How does a protein grip a helical surface where greasy leucines lie among charged glutamates and lysines? It has to cover the hydrocarbon without stranding the charges, or the backbone carbonyls, that give up water along with it. That was the problem posed by this site on a GYD domain superfamily protein from the PVC group, and the binder was a nanobody. Every structure and binding effect described here was predicted by computer, and none was measured at the bench.

The target: MSSFLMLGKYSSESIKEMNPHRTDKAIGLIRELDGEVHSIYALLGEYDLAMLVDLSDNEKAMKASLGLSLLTGISFKTLPAVNVDDFDKIIGEM

The starting nanobody: DVQLVESGGGLVQPGGSLRLSCAASESDSDYVFTAWYRQGPGEQRELVAVILRNGITNYADSVKGRFTISRDNAKNMVYLLMSNLRPEDTAVYYCNRDFEPPWGQGTQVTVSS

This is the structural model for those sequences.
């Protein structure tokens, strides 16, 4: 399992369809990809949404990004991520 | 490789209905979503509707309330029921799973009086 940070921007179309069910749709898609949603935050600024998810590989992350765009109309930038504790271990072993 | 074949298109008058079919050549439980797209003359391919394996759906604003996507897992079929058709719905309709090639040849829908 690998972690991915997914940053979303609403379009004018997706703003018109804002409702509580969009979160359930997003969680449902990640679970269909055998993944897990750890957290979802509404943001102020350049991005409107952040999701932290675990997925098995980059192919699953690509499907998640594309599938969520189809399902919600939200445009996602998806970043592979590691927690800082794991990152610090990598640096310490170099 | 799973191949998808679109069918059910045709010529229909405004206000008419059609049901498009997306047939898979073999069962594939690894796919996550199936979507219908359409491409009009000189236009880019655009999303029409999507359905997930768990039944969650979404629709383009231009077709909401008129089109319904559905699935029959026993037959490996996904359908697009199109109602109250308008001339602007004229396009070649394609189905695809998980954005994976190959794309089919599509099925032509023409809405004309």
């Amino acid at each position: 399992m690998s972690s991915f940070l997914m940053l979303g921007k609403y379009s004018s179309e997706s703003i018109k369809e804002m409702n509580p069910h969009r979160t359930d749709k997003a969680i449902g898609l990640i679970r269909e990809l055998d993944g897990e949603v750890h957290s979802i935050y509404a943001l102020l600024g350049e991005y409107d949404l952040a999701m932290l998810v675990d997925l098995s590989d980059n192919e699953k992350a690509m499907k998640a990004s594309l599938g969520l765009s189809l399902l919600t109309g939200i445009s996602f930038k998806t970043l592979p991520a590691v927690n800082v504790d794991d990152f610090d271990k990598i640096i310490g072993e170099m | 490789d799973v191949q998808l074949v679109e069918s059910g298109g045709g010529l229909v008058q405004p206000g008419g209905s059609l049901r498009l079919s997306c047939a898979a050549s073999e069962s594939d439980s690894d796919y996550v979503f199936t979507a219908w797209y359409r491409q009009g003359p000189g236009e880019q391919r655009e999303l029409v509707a999507v359905i997930l394996r768990n039944g969650i759906t979404n629709y383009a604003d231009s077709v909401k309330g008129r089109f319904t996507i559905s699935r029959d897992n026993a037959k490996n079929m996904v359908y697009l029921l199109m109602s109250n058709l308008r001339p602007e719905d004229t396009a070649v309709y394609y189905c695809n799973r998980d954005f994976e090639p190959p794309w089919g040849q599509g099925t032509q829908v023409t809405v004309s009086s």

Residues are numbered sequentially along each chain, not by an antibody scheme. Each variant was built on the working design, the best so far, and compared with it. All changes were in the binder.

We begin in CDR2, with L52→W and R53→K. L52 had rested on target L29 and L71, while R53 had a salt bridge and a backbone hydrogen bond with target E32. The variant ranked lower, and no reliable pose emerged. Tryptophan may have been too bulky, or lysine a poor substitute for arginine's hydrogen bonding.

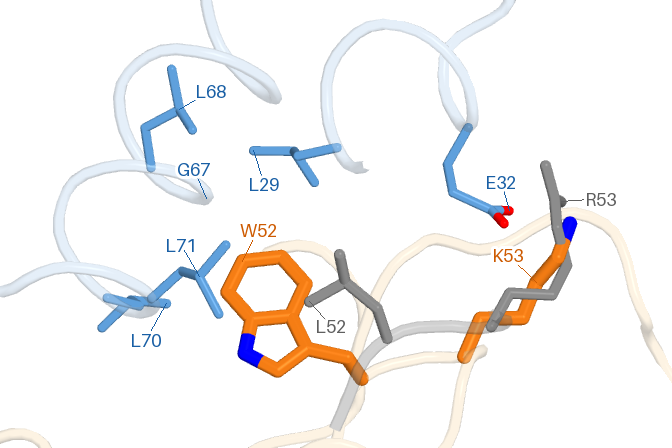
L52→W and R53→K near target L29, E32 and L71, with old side chains gray, new ones orange and target residues blue. Each close-up shows one of several predicted models, with close polar atoms joined by dashes; the text counts only contacts that most of the models share.

Next came N58→I and F99→L. N58 had hydrogen-bonded to the backbone of target L70 and L71, and F99, in CDR3, had covered target L66 and L70. By the model, this pair was less likely to bind, and its placement was uncertain. Isoleucine's side chain cannot hydrogen-bond, a plausible cost, though the smaller leucine may have mattered too.

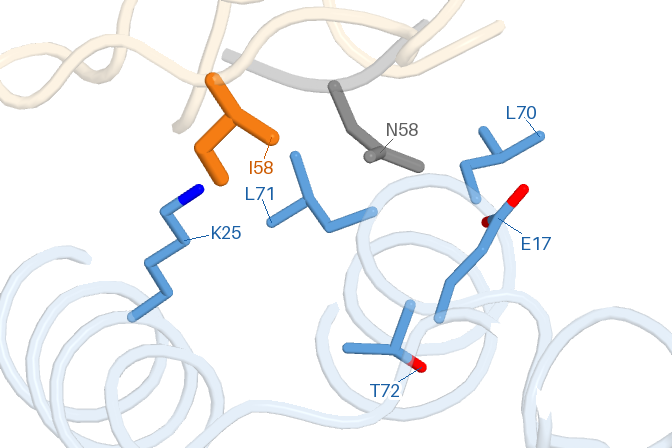
N58→I beside target L70, L71 and T72.

N54→K, at a residue lying against target E32, was paired with N58→V at that same backbone-binding asparagine. The ranking fell, with no dependable pose. Lysine might have suited the glutamate, but valine had no polar group to offer the backbone.

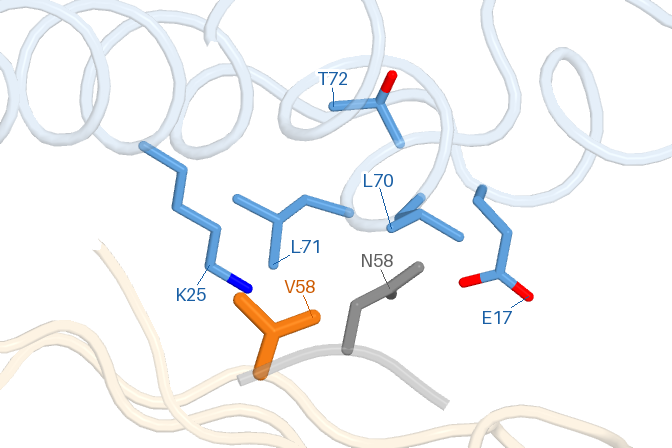
N58→V with target K25, L70 and L71.

In CDR3, D98→Y and E100→Q replaced acids that both formed salt bridges with target K63, although E100 also sat near the like charge of target E59. This variant ranked lower and could not be placed with confidence. Perhaps the lysine needed an acidic partner.

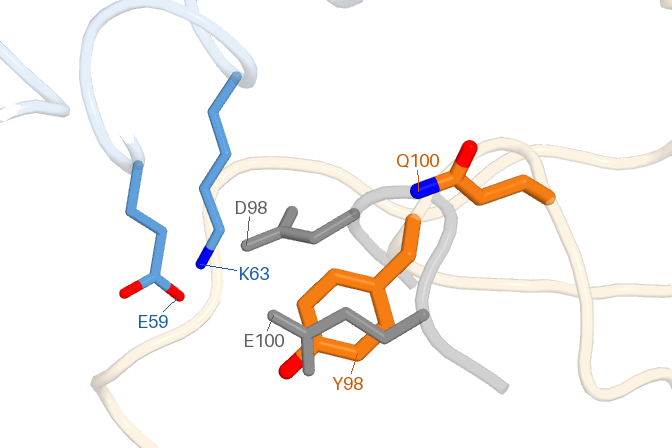
D98→Y and E100→Q by target E59 and K63, laid onto the earlier design's pose.

V32→W and V50→F enlarged valines that touched target L33 and L70, respectively. Binding became less likely in the model, which found no convincing arrangement. One or both rings may have crowded the interface.

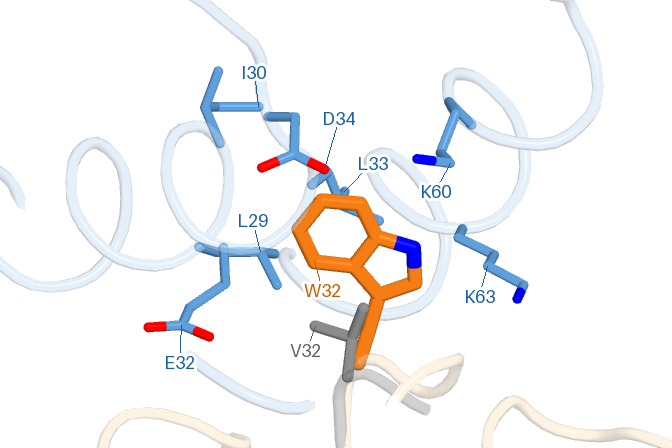
V32→W near target L29, E32 and L33, superimposed on the earlier design's pose.

T57→N altered a residue whose backbone hydrogen-bonded to target K25. It ranked higher and became the working design. That bond stayed, while binder N54 gained a hydrogen bond to target E32, binder I56 reached target G28, and binder R53 lost its bond to the E32 backbone. The benefit was probably indirect, through a resettling of the loop.

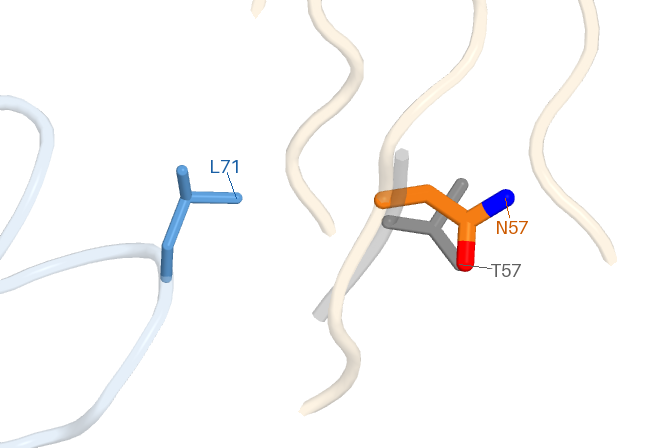
T57→N with target L71.

N58→R and F99→L revisited the contacts with the target's L70–L71 backbone and its L66 and L70 side chains. The ranking was about level, so neither was kept. R58 still hydrogen-bonded to the backbone of target L70 and added a salt bridge to target E17, while L99 touched the same leucines as before. Arginine can donate hydrogen bonds, which may explain why this pair fared better than the one with isoleucine.

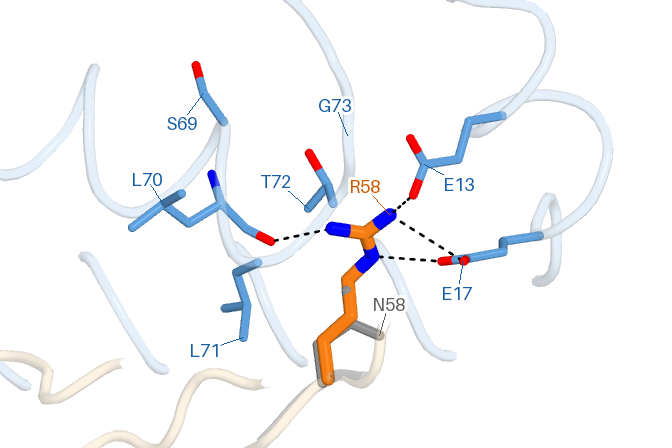
N58→R among target E17, L70, L71 and T72.

D28→N changed a residue with no lasting target contact, and N54→S changed one that hydrogen-bonded to target E32. The model judged this variant more likely to bind, and both were carried forward. N28 still made no steady contact, but S54 bonded to E32 through both its side chain and its backbone, and binder L52 and R53 gained contacts there too. A small serine may have let the loop close in, though the lost charge at position 28 could also have helped.

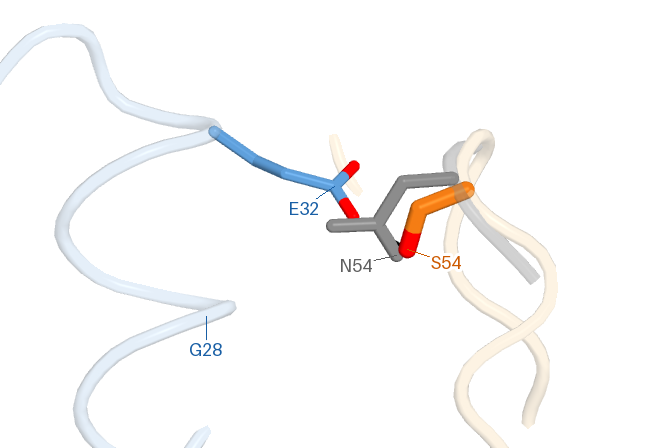
N54→S beside target G28 and E32.

Then came F33→Y and E100→Y. F33 had lain over target G67 and L70, and E100 between target E59 and K63. The ranking hardly moved, and the working design stood. Y33 added hydrogen bonds to the backbone of target K63 and G67, while Y100 bonded to E59 and leaned on K63. These gains may only have repaid the lost salt bridge and the cost of removing water from the hydroxyls.

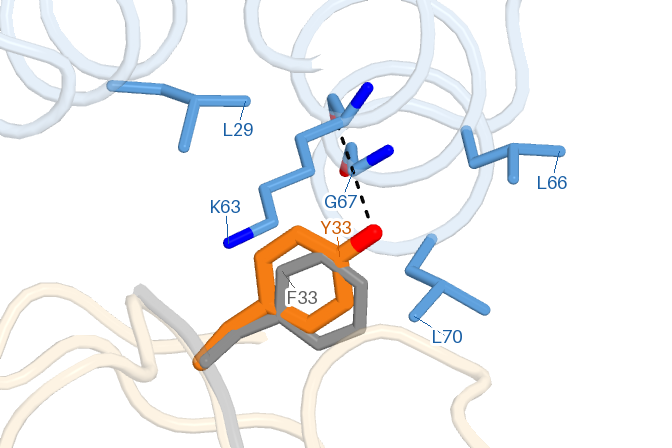
F33→Y with target K63, G67 and L70.

S54→H replaced the serine bonded to target E32, alongside E100→Y at the acid paired with target K63. This combination ranked lower. Y100 hydrogen-bonded to target E59 and K63, but H54 merely rested against E32. Since the tyrosine had appeared in a neutral variant, losing the serine's bonds was the likelier cause.

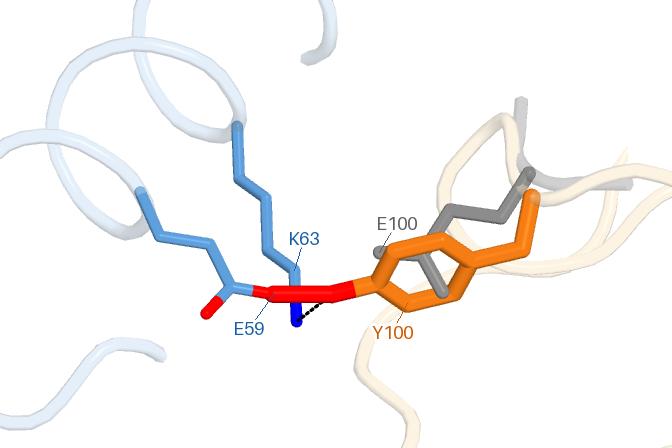
E100→Y near target E59 and K63.

D98→E lengthened an acid that lay against target K63 and formed a salt bridge with it. Up went the ranking, and this became the working design. E98 kept both interactions, and binder V32 and R53 gained contacts with target E32, although binder E100 lost its bridge to K63. The extra methylene may have let the binder hold the lysine while settling more comfortably elsewhere.

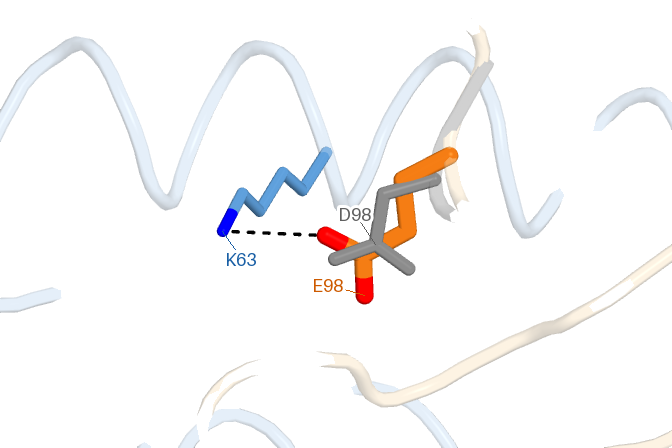
D98→E with target K63.

N58→V then appeared alone, at the asparagine bonded to the backbone of target L70 and L71. By the model it was far less likely to bind, with no trustworthy pose. Here the change was isolated, and the simplest inference was that those backbone carbonyls needed a hydrogen-bond donor.

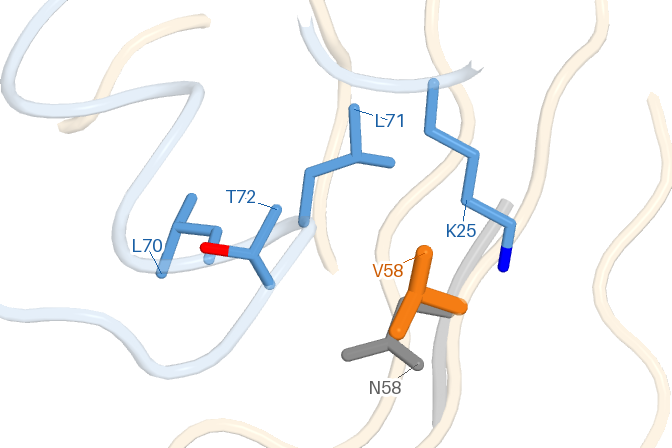
N58→V by target L70, L71 and T72, placed on the earlier design's pose.

S29→N changed a CDR1 residue that had no regular contact with the target. It ranked about the same and was not kept. The asparagine found no partner either, as might be expected away from the interface.

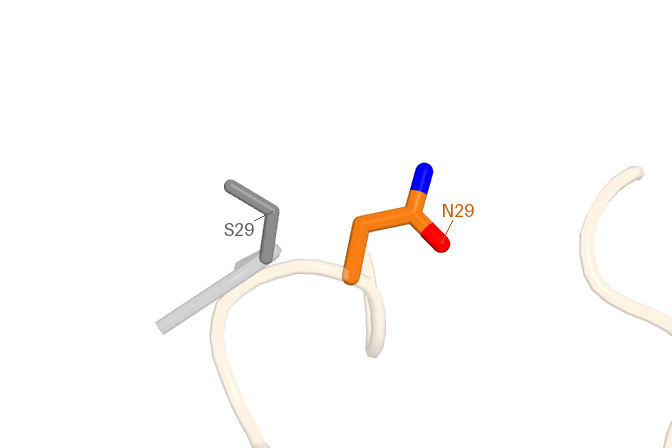
S29→N, with no target residue near enough to draw.

F99→G removed the ring covering target L66 and L70, while P101→E replaced a proline with no stable contact. The pair ranked higher, and both entered the working design. G99 only grazed L66 and E101 held no steady contact, but binder F33 now touched target K63 and binder E100 regained its salt bridge there. A more flexible CDR3 may have fitted better, though the contacts did not fully explain the gain and neither change was tested alone.

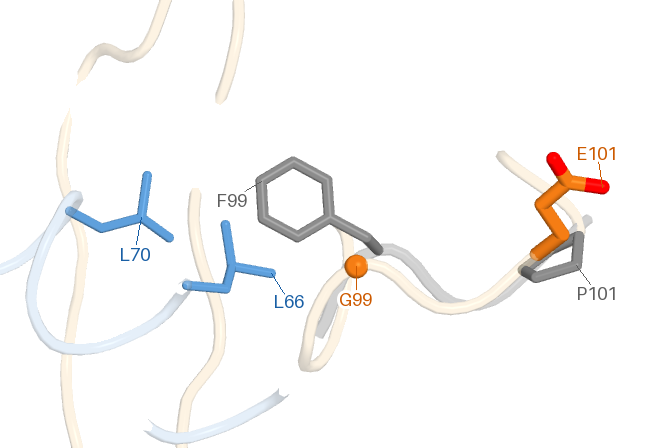
F99→G and P101→E with target L66 and L70.

L52→F put a ring where leucine had touched target L29, E32 and L71. The model made this variant less likely to bind. F52 reached target G67 and L70 but left E32, while binder S54 and N57 lost hydrogen bonds to target E32 and K25. The larger side chain seemed to displace its own loop, as tryptophan may have done earlier.

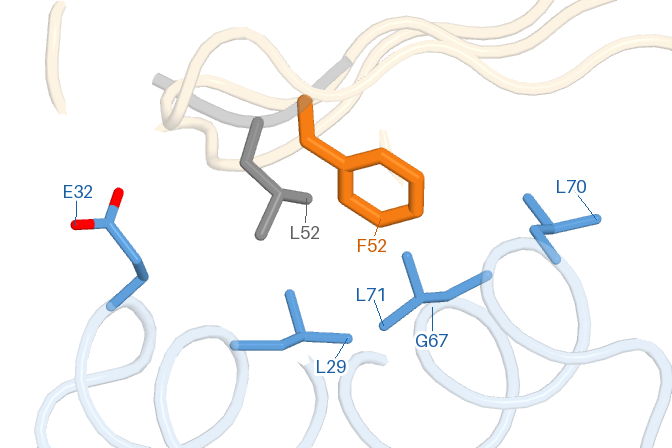
L52→F among target L29, E32, G67, L70 and L71.

A35→D changed an alanine that just brushed target L70. It ranked lower. The aspartate pressed against that leucine, and binder D61 came near the like charge of target E13. Setting a carboxylate against hydrocarbon probably cost more than the contact returned.

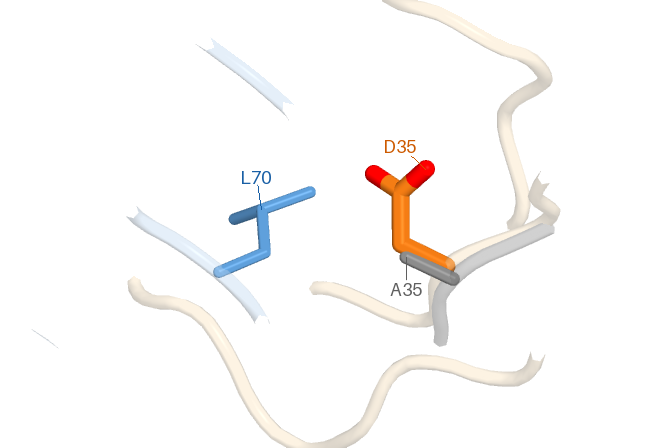
A35→D beside target L70.

N58→L and E100→Q replaced the donor to the target's L70–L71 backbone and an acid bridging to target K63. This variant ranked far lower, and its pose was unresolved. Leucine, like valine, could not supply the hydrogen bonds, although glutamine's share of the loss remained unknown.

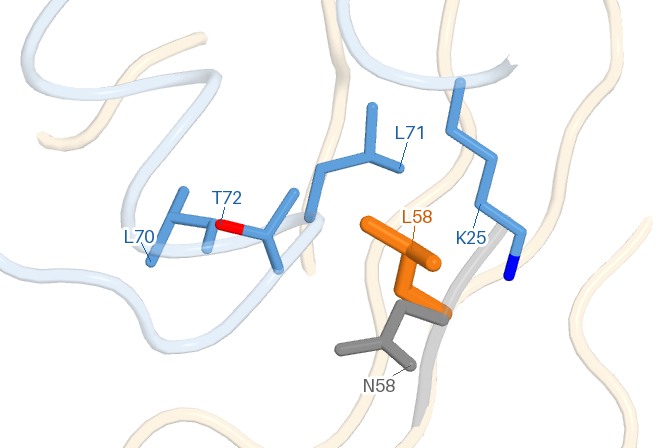
N58→L near target L70, L71 and T72, overlaid on the earlier design's pose.

The best design overall therefore carried D28→N, N54→S, T57→N, D98→E, F99→G and P101→E. It ranked far higher than the start, with a moderately confident predicted interface.

Its sequence: DVQLVESGGGLVQPGGSLRLSCAASESNSDYVFTAWYRQGPGEQRELVAVILRSGINNYADSVKGRFTISRDNAKNMVYLLMSNLRPEDTAVYYCNREGEEPWGQGTQVTVSS

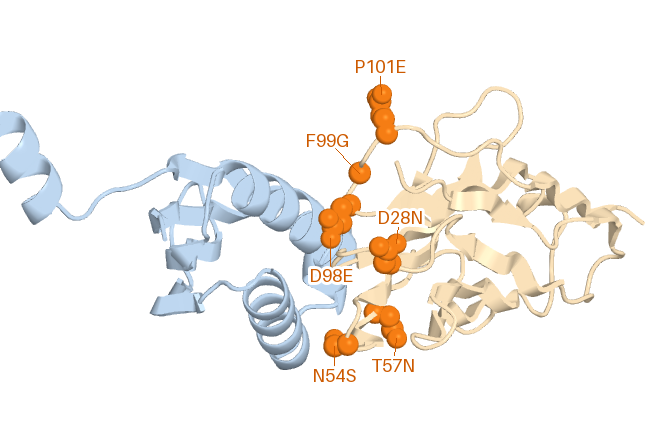
The final complex, with the target pale blue, the binder pale orange and side chains that differ from the start as orange spheres.

So what did this target want? The predictions favored a hydrophobic center, with binder F33, L47, V50, L52 and I56 covering the patch around target L29, L70 and L71, and polar anchors around it. The clearest anchor was a hydrogen-bond donor at binder position 58, for the backbone of target L70 and L71. The model also favored a small polar residue at binder position 54 for target E32, asparagine at 57, and glutamate at 98 for target K63. Binder position 99 did not need its ring. The things to avoid were an aliphatic side chain at 58, an aromatic one at 52, an acid at 35 against target L70 and, less certainly, added bulk at 32, 50 or 54.